Researcher: The target is N-alpha-acetyltransferase 38, the NatC auxiliary subunit from Schizosaccharomyces, or possibly one domain of it. The site is mostly strands, with hydrophobic side chains bordered by charged ones.

The target sequence is: MENGEILLTSWLNRSVHIEIFDERKFIGKFLCTDREGAAILSNTTEYNKGFSRALGLVVIPGKHIKSFSVRA

The starting nanobody is: EVQLVESGGGLVEAGGSLRLSCVASGLTLSGYAVAWFRQVPGQEREFVSHISASGRRTYYADSVKGRFTISRDNAKNAMYLQMNELKPDDTAVYYCAAIYMVDTGGVYVAEEQFWGQGTQVTVSS

The predicted pose of the binder on its target:
């Protein structure tokens, strides 16, 4: 977990893709994480079964995160 | 109607401390998460810190961890940022925000947010 936490902190302030276990996807600027793996995003777009909506600030608890990737 | 007013900014020498205050009127802060952001002219606003509505979870940008402490005082309808070990790189306009977070199936989404007008912090070397 420390190596995974260190990798996540190197992605701070970058645009990231997060998928959670209920299959929703979030794309936004990665602002912050904690030791439990939570992610705070800004300028976030939520994608849910073909629908999208623009959100502002989003907090995603780490236990819900299925995948996490950085966009170039 | 809703106002957030920051105060406590100013000029301080590197290594010094400042305490920023943000006082709300027109809304009751106890139901809102609160956050601090900062901005240098010509750059995007940068996240500094966030405290949940309950006060149980706090978050800090890596650049300020260990130096800054966010807190809230719901009885005074206020929140604070204690800034220690200040560096020239901390020079910015600091904005407070009140954010109504909604639980959407385990993910918290900002439904409503209000921003203050900002307070200048200048750290001299």
């Amino acid at each position: 977990m420390e190596n995974g936490e260190i990798l996540l902190t190197s992605w701070l302030n970058r645009s990231v893709h997060i998928e959670i276990f209920d299959e929703r996807k979030f794309i936004g600027k990665f602002l912050c994480t904690d030791r439990e793996g939570a992610a705070i995003l800004s300028n976030t777009t939520e994608y849910n079964k073909g629908f999208s909506r623009a959100l502002g600030l989003v907090v995603i608890p780490g236990k819900h995160i299925k995948s996490f990737s950085v966009r170039a | 109607e809703v106002q957030l007013v920051e105060s406590g900014g100013g000029l301080v020498e590197a290594g010094g401390s400042l305490r920023l205050s943000c006082v709300a009127s027109g809304l009751t802060l106890s139901g809102y998460a609160v956050a601090w952001f900062r901005q240098v002219p010509g750059q995007e606003r940068e996240f500094v810190s966030h405290i949940s509505a309950s006060g149980r979870r706090t978050y800090y940008a890596d650049s300020v961890k260990g130096r800054f402490t966010i807190s809230r005082d719901n009885a005074k309808n206020a929140m604070y940022l204690q800034m220690n070990e200040l560096k020239p790189d901390d020079t910015a306009v600091y904005y407070c925000a009140a954010i109504y977070m909604v639980d959407t199936g385990g993910v918290y989404v900002a439904e409503e947010q209000f921003w203050g007008q900002g307070t200048q912090v200048t750290v001299s070397s």

How do they meet?

Modeller: Every structure and effect here comes from a computer prediction of the interface, not from measurement. Numbering is sequential along each chain, with no antibody scheme.

The binder's CDR3 loop pairs backbone to backbone with target Leu57 and Val59, and reaches target Arg24. CDR2 lies against target Cys32, Asp34, Glu36 and Ile40, while the framework covers target Leu31 and forms a salt bridge with target Lys29. Each mutant is compared with its parent, the best design so far.

Researcher: What does threonine 104 to glutamate do in CDR3?

Modeller: Predicted affinity is about level, so the parent stays. The backbone hydrogen bond to target Arg24 survives, but threonine's additional bond to it goes. Glutamate gains a salt bridge with target Arg53 while sitting near the like charge of target Glu46, so gains and costs may cancel.

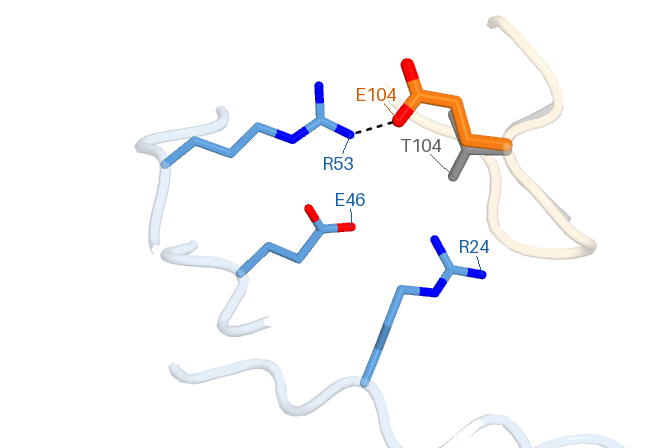
Threonine 104 to glutamate beside target Arg24, Glu46 and Arg53, with the old side chain gray, the new orange and target residues blue. Here and below, any dashes link polar atoms that lie close in one sampled model; the text follows the consensus of the predictions, so the two can differ.

Researcher: And valine 107 to aspartate, tyrosine 108 to leucine and alanine 110 to valine?

Modeller: The modelled interface deteriorates sharply. In the parent, Val107 rests against target Phe26 and Ile60, while binder residues 108 and 110 supply the backbone pairing. The mutant has no reliable placement. A charge on that hydrophobic patch is a plausible cause, but is not isolated.

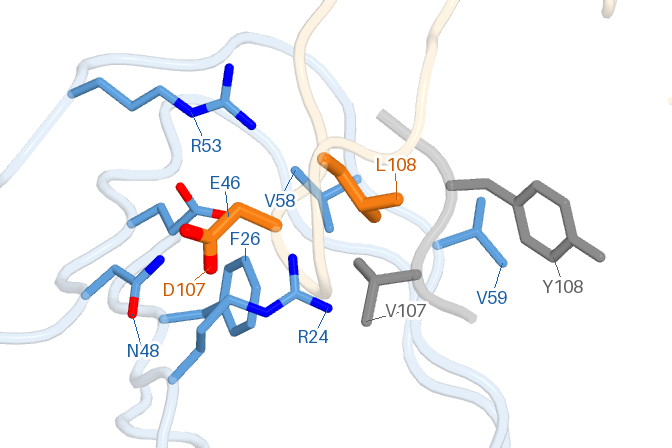
Tyrosine 108 to leucine and valine 107 to aspartate, overlaid on the parent's pose near target Phe26, Val58 and Val59.

Researcher: What about glycine 31 to arginine in CDR1, with alanine 110 to proline and glutamine 113 to isoleucine in CDR3?

Modeller: This mutant is far less likely to bind, by the model, and its position is uncertain. Binder residues 31 and 113 have no stable contacts in the parent. Proline lacks an amide hydrogen, so it may disrupt the pairing of binder residue 110 with target Leu57.

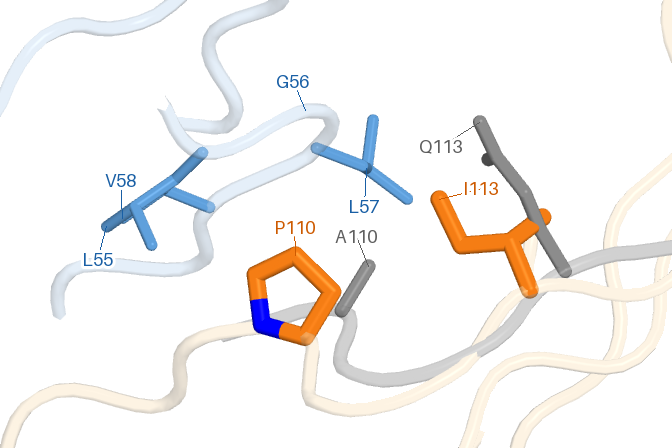
Alanine 110 to proline and glutamine 113 to isoleucine, with target Leu55 through Val58.

Researcher: Glycine 106 to asparagine, alone?

Modeller: It is predicted to destabilize the complex severely. This CDR3 glycine only grazes target Pro61 and His64, yet the mutant cannot be placed with confidence. Perhaps the loop needs glycine's backbone freedom, or has no room for a side chain.

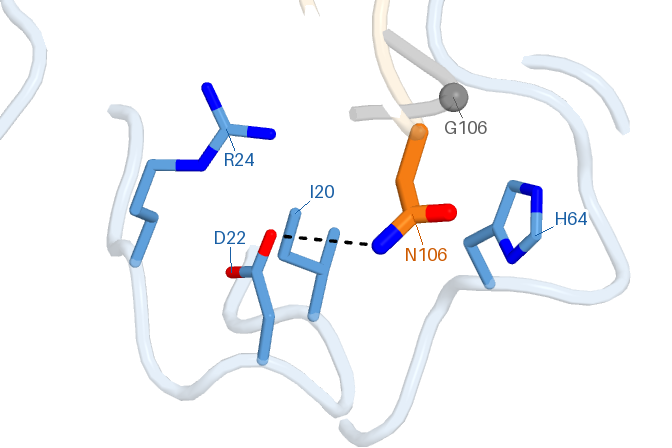
Glycine 106 to asparagine near target Ile20, Asp22, Arg24 and His64.

Researcher: How do methionine 101 to histidine, glycine 106 to tyrosine and tyrosine 108 to isoleucine fare?

Modeller: Predicted affinity falls steeply. The parent's Met101 lies on target Val59 and its Tyr108 on target Pro61, but the new contacts are unresolved. Losing binder Gly106 could be enough, judging by the asparagine mutant.

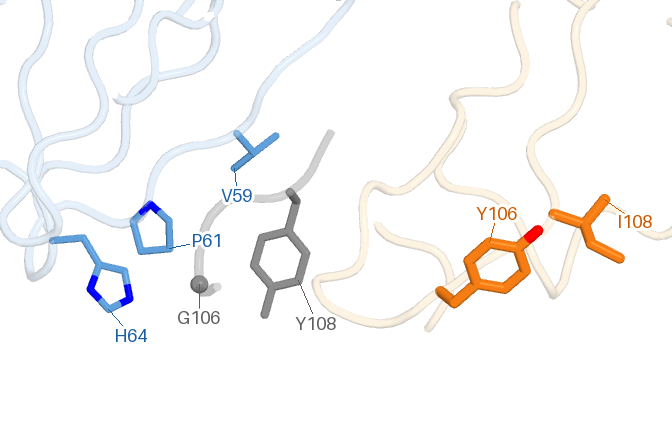
Tyrosine 108 to isoleucine and glycine 106 to tyrosine, overlaid on the parent's pose beside target Val59, Pro61 and His64.

Researcher: Take threonine 104 to glutamate with glycine 105 to aspartate and tyrosine 108 to glycine.

Modeller: Together they are expected to hurt badly, and no dependable arrangement emerges. Glutamate alone is neutral, which points toward the other mutations. Binder Gly105 makes a backbone hydrogen bond to target Arg24, and aspartate might distort that stretch, while glycine at 108 might loosen the pairing with target Val59.

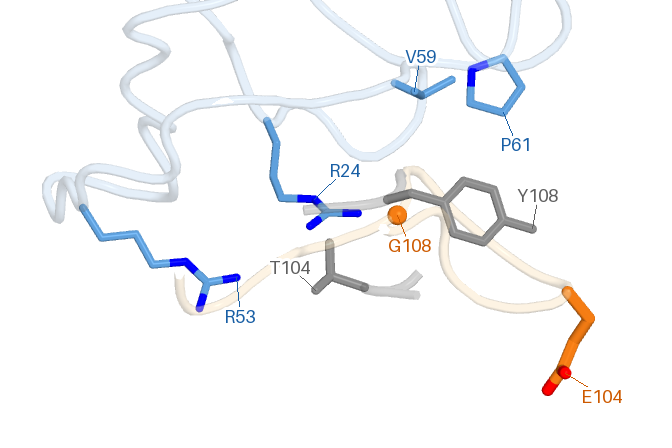
Tyrosine 108 to glycine and threonine 104 to glutamate, with target Arg24, Arg53, Val59 and Pro61.

Researcher: What of tyrosine 59 to phenylalanine in CDR2, plus glycine 106 to proline and tyrosine 108 to histidine?

Modeller: The modelled interface deteriorates. Binder Tyr59 sits against target Cys32, Asp34 and Ile40. Phenylalanine keeps the ring but drops the hydroxyl, and proline restricts the CDR3 backbone. Either might matter, but the mutant's geometry is too uncertain to say.

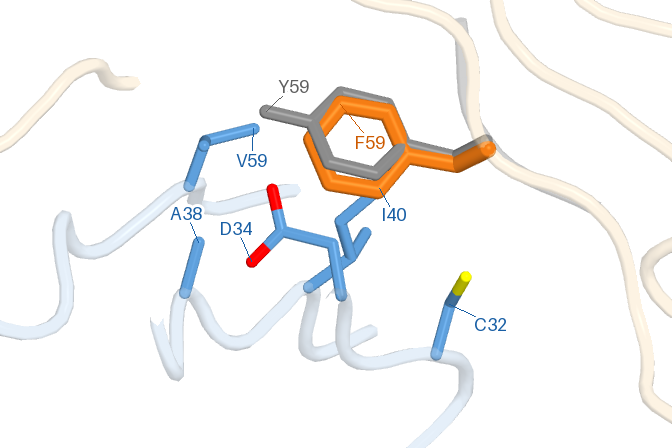
Tyrosine 59 to phenylalanine among target Cys32, Asp34 and Ile40.

Researcher: And threonine 104 to glutamate, alanine 110 to glutamate and glutamate 111 to arginine?

Modeller: Predicted affinity rises, and this mutant becomes the parent. Binder Glu104 again bridges to target Arg53. Binder Glu110 keeps alanine's contacts with target Leu57, adds a hydrogen bond to that residue's backbone and leans on target Gly56. Binder Met101 shifts from target Val59 to Leu57.

Binder residue 111 has no lasting contact either way. Since Glu104 alone is neutral, the gain probably involves position 110 or 111, though neither is isolated.

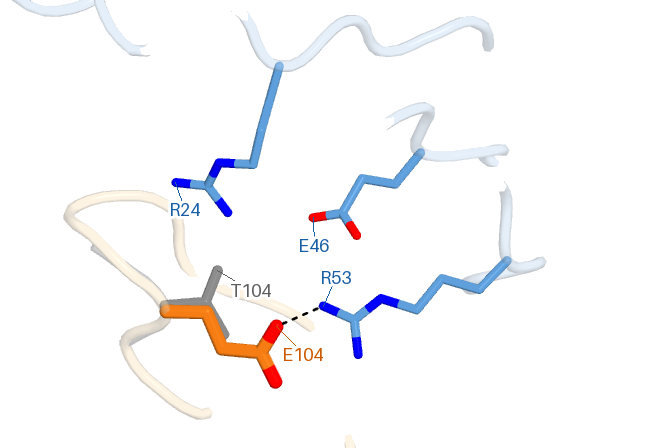
Threonine 104 to glutamate with target Arg24, Glu46 and Arg53.

Researcher: On that parent, what does glycine 105 to histidine do?

Modeller: Binding becomes much less likely, by the model. The glycine's backbone bond to target Arg24 can no longer be confirmed, because the mutant lacks a trustworthy placement. As at binder position 106, the loop's shape may depend on having no side chain.

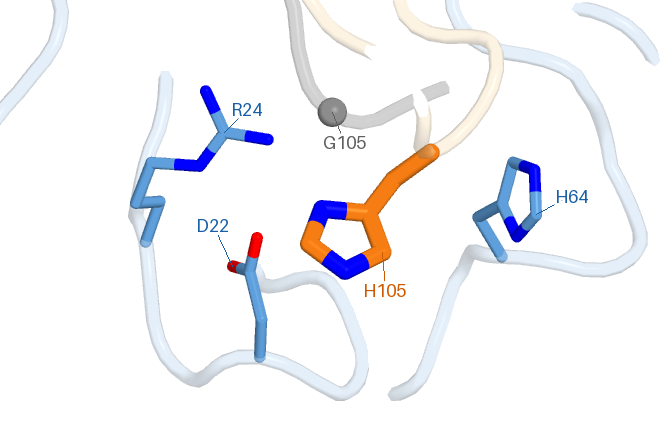
Glycine 105 to histidine near target Asp22, Arg24 and His64.

Researcher: Tyrosine 108 to lysine?

Modeller: The modelled interface is about as good, and the parent is retained. Lysine loses tyrosine's contact with target Pro61 but keeps both the backbone pairing and the packing with target Val59. That suggests the aromatic ring is dispensable.

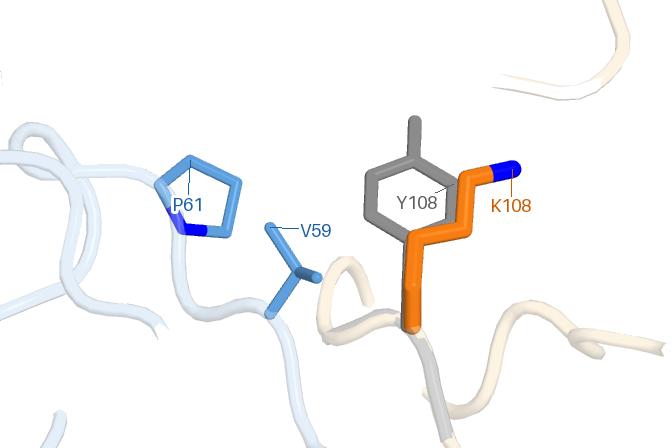
Tyrosine 108 to lysine beside target Val59 and Pro61.

Researcher: Isoleucine 99 to valine, early in CDR3?

Modeller: That is expected to hurt. Isoleucine just brushes target Leu57, and the shorter valine has no consistent target contact. So light a contact may not explain the whole effect.

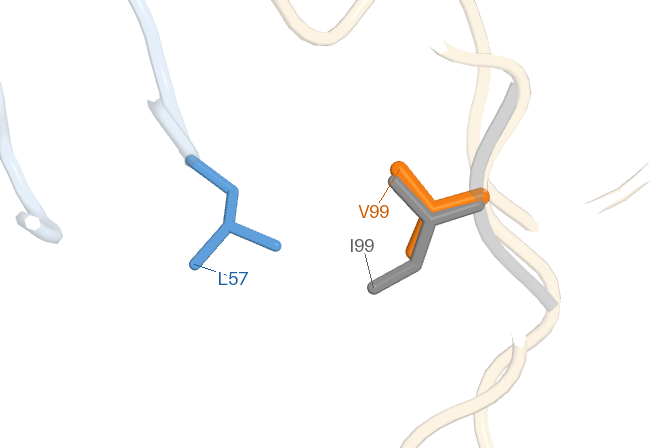
Isoleucine 99 to valine with target Leu57.

Researcher: Consider tyrosine 59 to phenylalanine, glycine 105 to alanine and tyrosine 108 to asparagine.

Modeller: They are predicted to destabilize the complex greatly, leaving its geometry undefined. The parent uses these positions against target Ile40, Arg24 and Val59, respectively. Even a methyl group may be too much at binder position 105, though the other mutations could contribute.

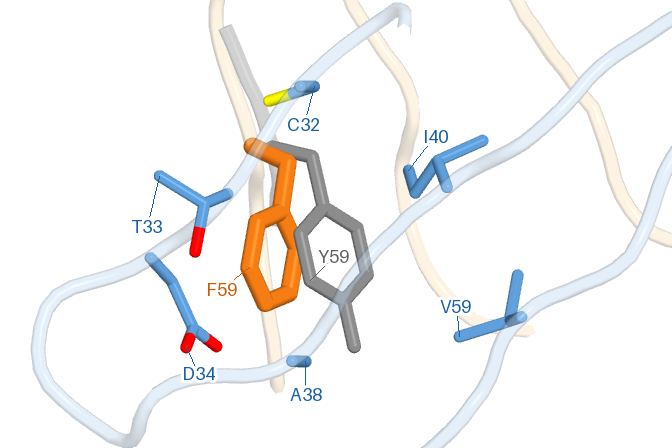
Tyrosine 59 to phenylalanine, overlaid on the parent's pose near target Cys32, Asp34 and Ile40.

Researcher: What happens with arginine 57 to leucine in CDR2, tyrosine 59 to glutamine and tyrosine 108 to leucine?

Modeller: Predicted affinity falls a long way. Arginine's salt bridge with target Glu36 disappears, and its replacement hardly reaches that acidic patch. Binder Gln59 keeps tyrosine's packing partners and gains a hydrogen bond to target Asp34, while binder Leu108 holds target Val59 but loses Pro61. The missing positive charge is a likely cost, possibly alongside the missing ring at binder position 59.

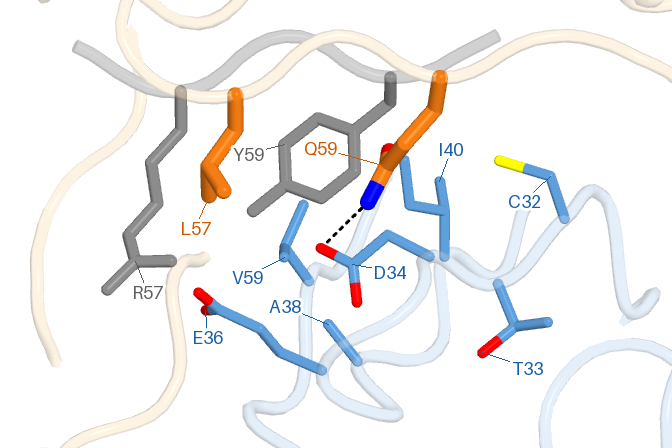
Tyrosine 59 to glutamine and arginine 57 to leucine, with target Cys32, Asp34, Glu36 and Ile40.

Researcher: And methionine 101 to serine, glycine 105 to isoleucine and glutamate 110 to lysine?

Modeller: The modelled interface deteriorates severely, with no credible pose to inspect. The parent's Met101 and Glu110 both lie against target Leu57, so that packing may suffer, but replacing binder Gly105 could suffice.

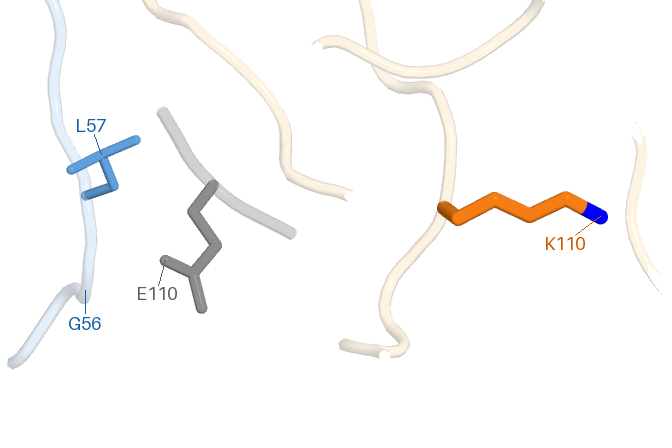
Glutamate 110 to lysine, overlaid on the parent's pose beside target Gly56 and Leu57.

Researcher: How about leucine 29 to valine in CDR1, arginine 57 to lysine and tyrosine 59 to tryptophan?

Modeller: This combination is predicted to stabilize the complex and is carried forward as the parent. Binder Lys57 forms salt bridges with target Asp34 as well as Glu36. Binder Trp59 keeps tyrosine's packing, extends to target Val59 and hydrogen-bonds to target Asp34. A larger ring with a donor seems suited to this partly hydrophobic, partly acidic surface. Binder residue 29 has no steady contact before or after, but the mutations' shares cannot be separated.

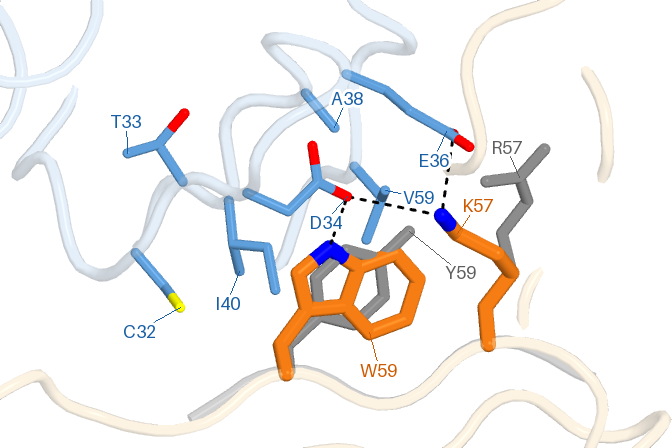
Tyrosine 59 to tryptophan and arginine 57 to lysine, with target Asp34, Glu36, Ile40 and Val59.

Researcher: Then histidine 50 to methionine in CDR2, lysine 57 to asparagine and glutamate 110 to tyrosine?

Modeller: By the model, this mutant is far less likely to bind. Methionine touches target Ile40 as histidine does, but asparagine gives up the salt bridges with target Asp34 and Glu36. Tyrosine retains the backbone pairing with target Leu57 without glutamate's extra hydrogen bond. These polar losses probably outweigh binder Met101 regaining target Val59.

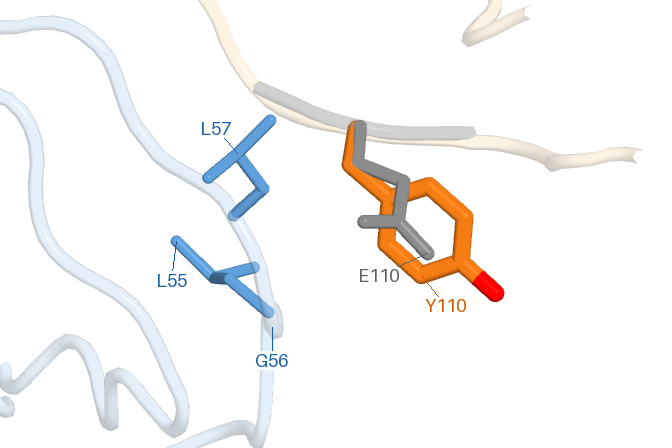
Glutamate 110 to tyrosine near target Leu55, Gly56 and Leu57.

Researcher: Glycine 106 to leucine, valine 107 to alanine and tyrosine 108 to isoleucine?

Modeller: They are expected to hurt greatly, and the new contacts cannot be read reliably. Losing binder Gly106 is again suspect, and alanine would offer less hydrophobic surface than valine to target Phe26 and Ile60.

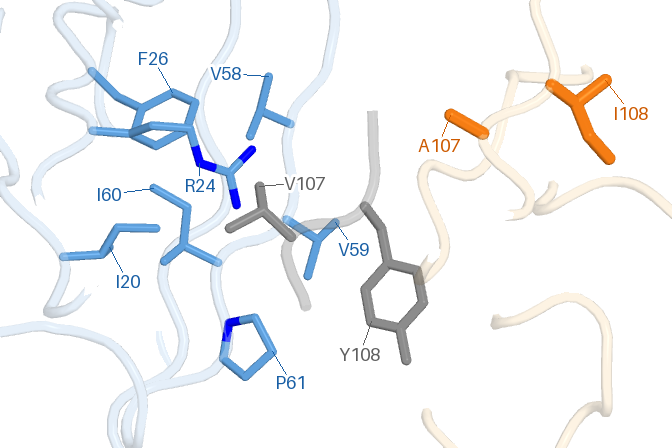
Tyrosine 108 to isoleucine and valine 107 to alanine, overlaid on the parent's pose near target Phe26, Val59, Ile60 and Pro61.

Researcher: What does glutamine 113 to methionine do?

Modeller: The modelled interface improves, and the mutation is kept. Neither side chain holds a target contact from this position late in CDR3, so the contacts do not explain the gain.

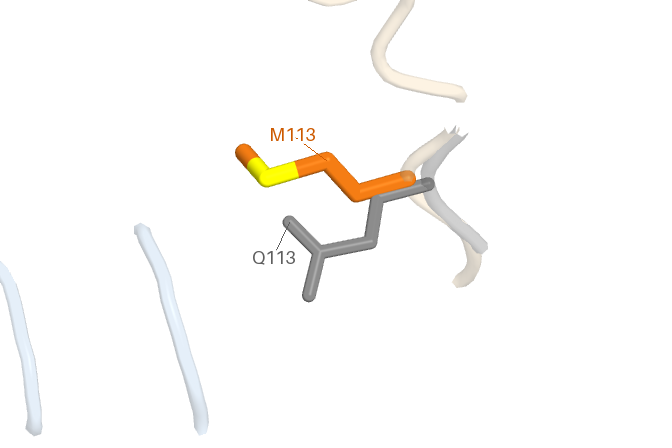
Glutamine 113 to methionine, with no target residue close enough to draw.

Researcher: Which design is best overall?

Modeller: That last mutant, whose sequence is: EVQLVESGGGLVEAGGSLRLSCVASGLTVSGYAVAWFRQVPGQEREFVSHISASGRKTWYADSVKGRFTISRDNAKNAMYLQMNELKPDDTAVYYCAAIYMVDEGGVYVEREMFWGQGTQVTVSS

It carries leucine 29 to valine, arginine 57 to lysine, tyrosine 59 to tryptophan, threonine 104 to glutamate, alanine 110 to glutamate, glutamate 111 to arginine and glutamine 113 to methionine. Its interface is confidently modelled, and its predicted affinity is far above that of the starting design.

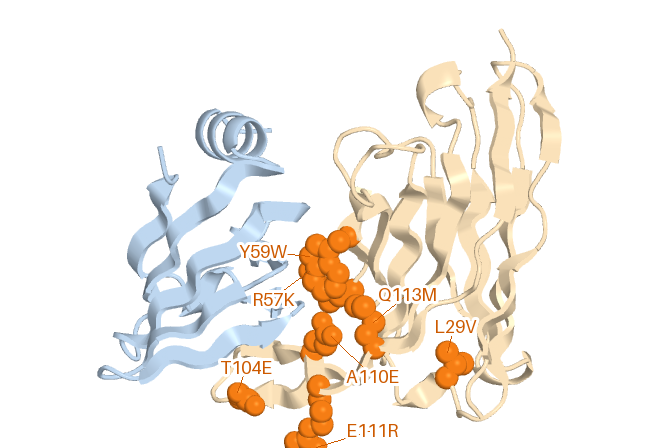
The whole final complex, with the target pale blue, the binder pale orange and side chains that differ from the start as orange spheres.

Researcher: So what does this target want from a binder?

Modeller: The predictions favor a CDR3 whose residues 108 and 110 pair with the backbone of target Val59 and Leu57. Hydrophobic binder residues surround that pairing: Val107 on target Phe26 and Ile60, Val109 on target Leu55, and Met101 on target Leu57. Binder position 108 accepts tyrosine or lysine, 104 accepts threonine or glutamate, and 99 prefers isoleucine to valine.

They also favor a positive charge at binder position 57 facing target Asp34 and Glu36, a large aromatic hydrogen-bond donor at binder position 59, and glutamate at 110, although this evidence comes from combined mutations. The framework's Glu44 and Phe47 contact the target but are untested, and methionine at 113 is favored for no visible reason.

Above all, the predictions argue against replacing binder Gly105 or Gly106. More tentatively, they disfavor removing the binder's charge at 57, making 107 charged or smaller, and putting proline at 110.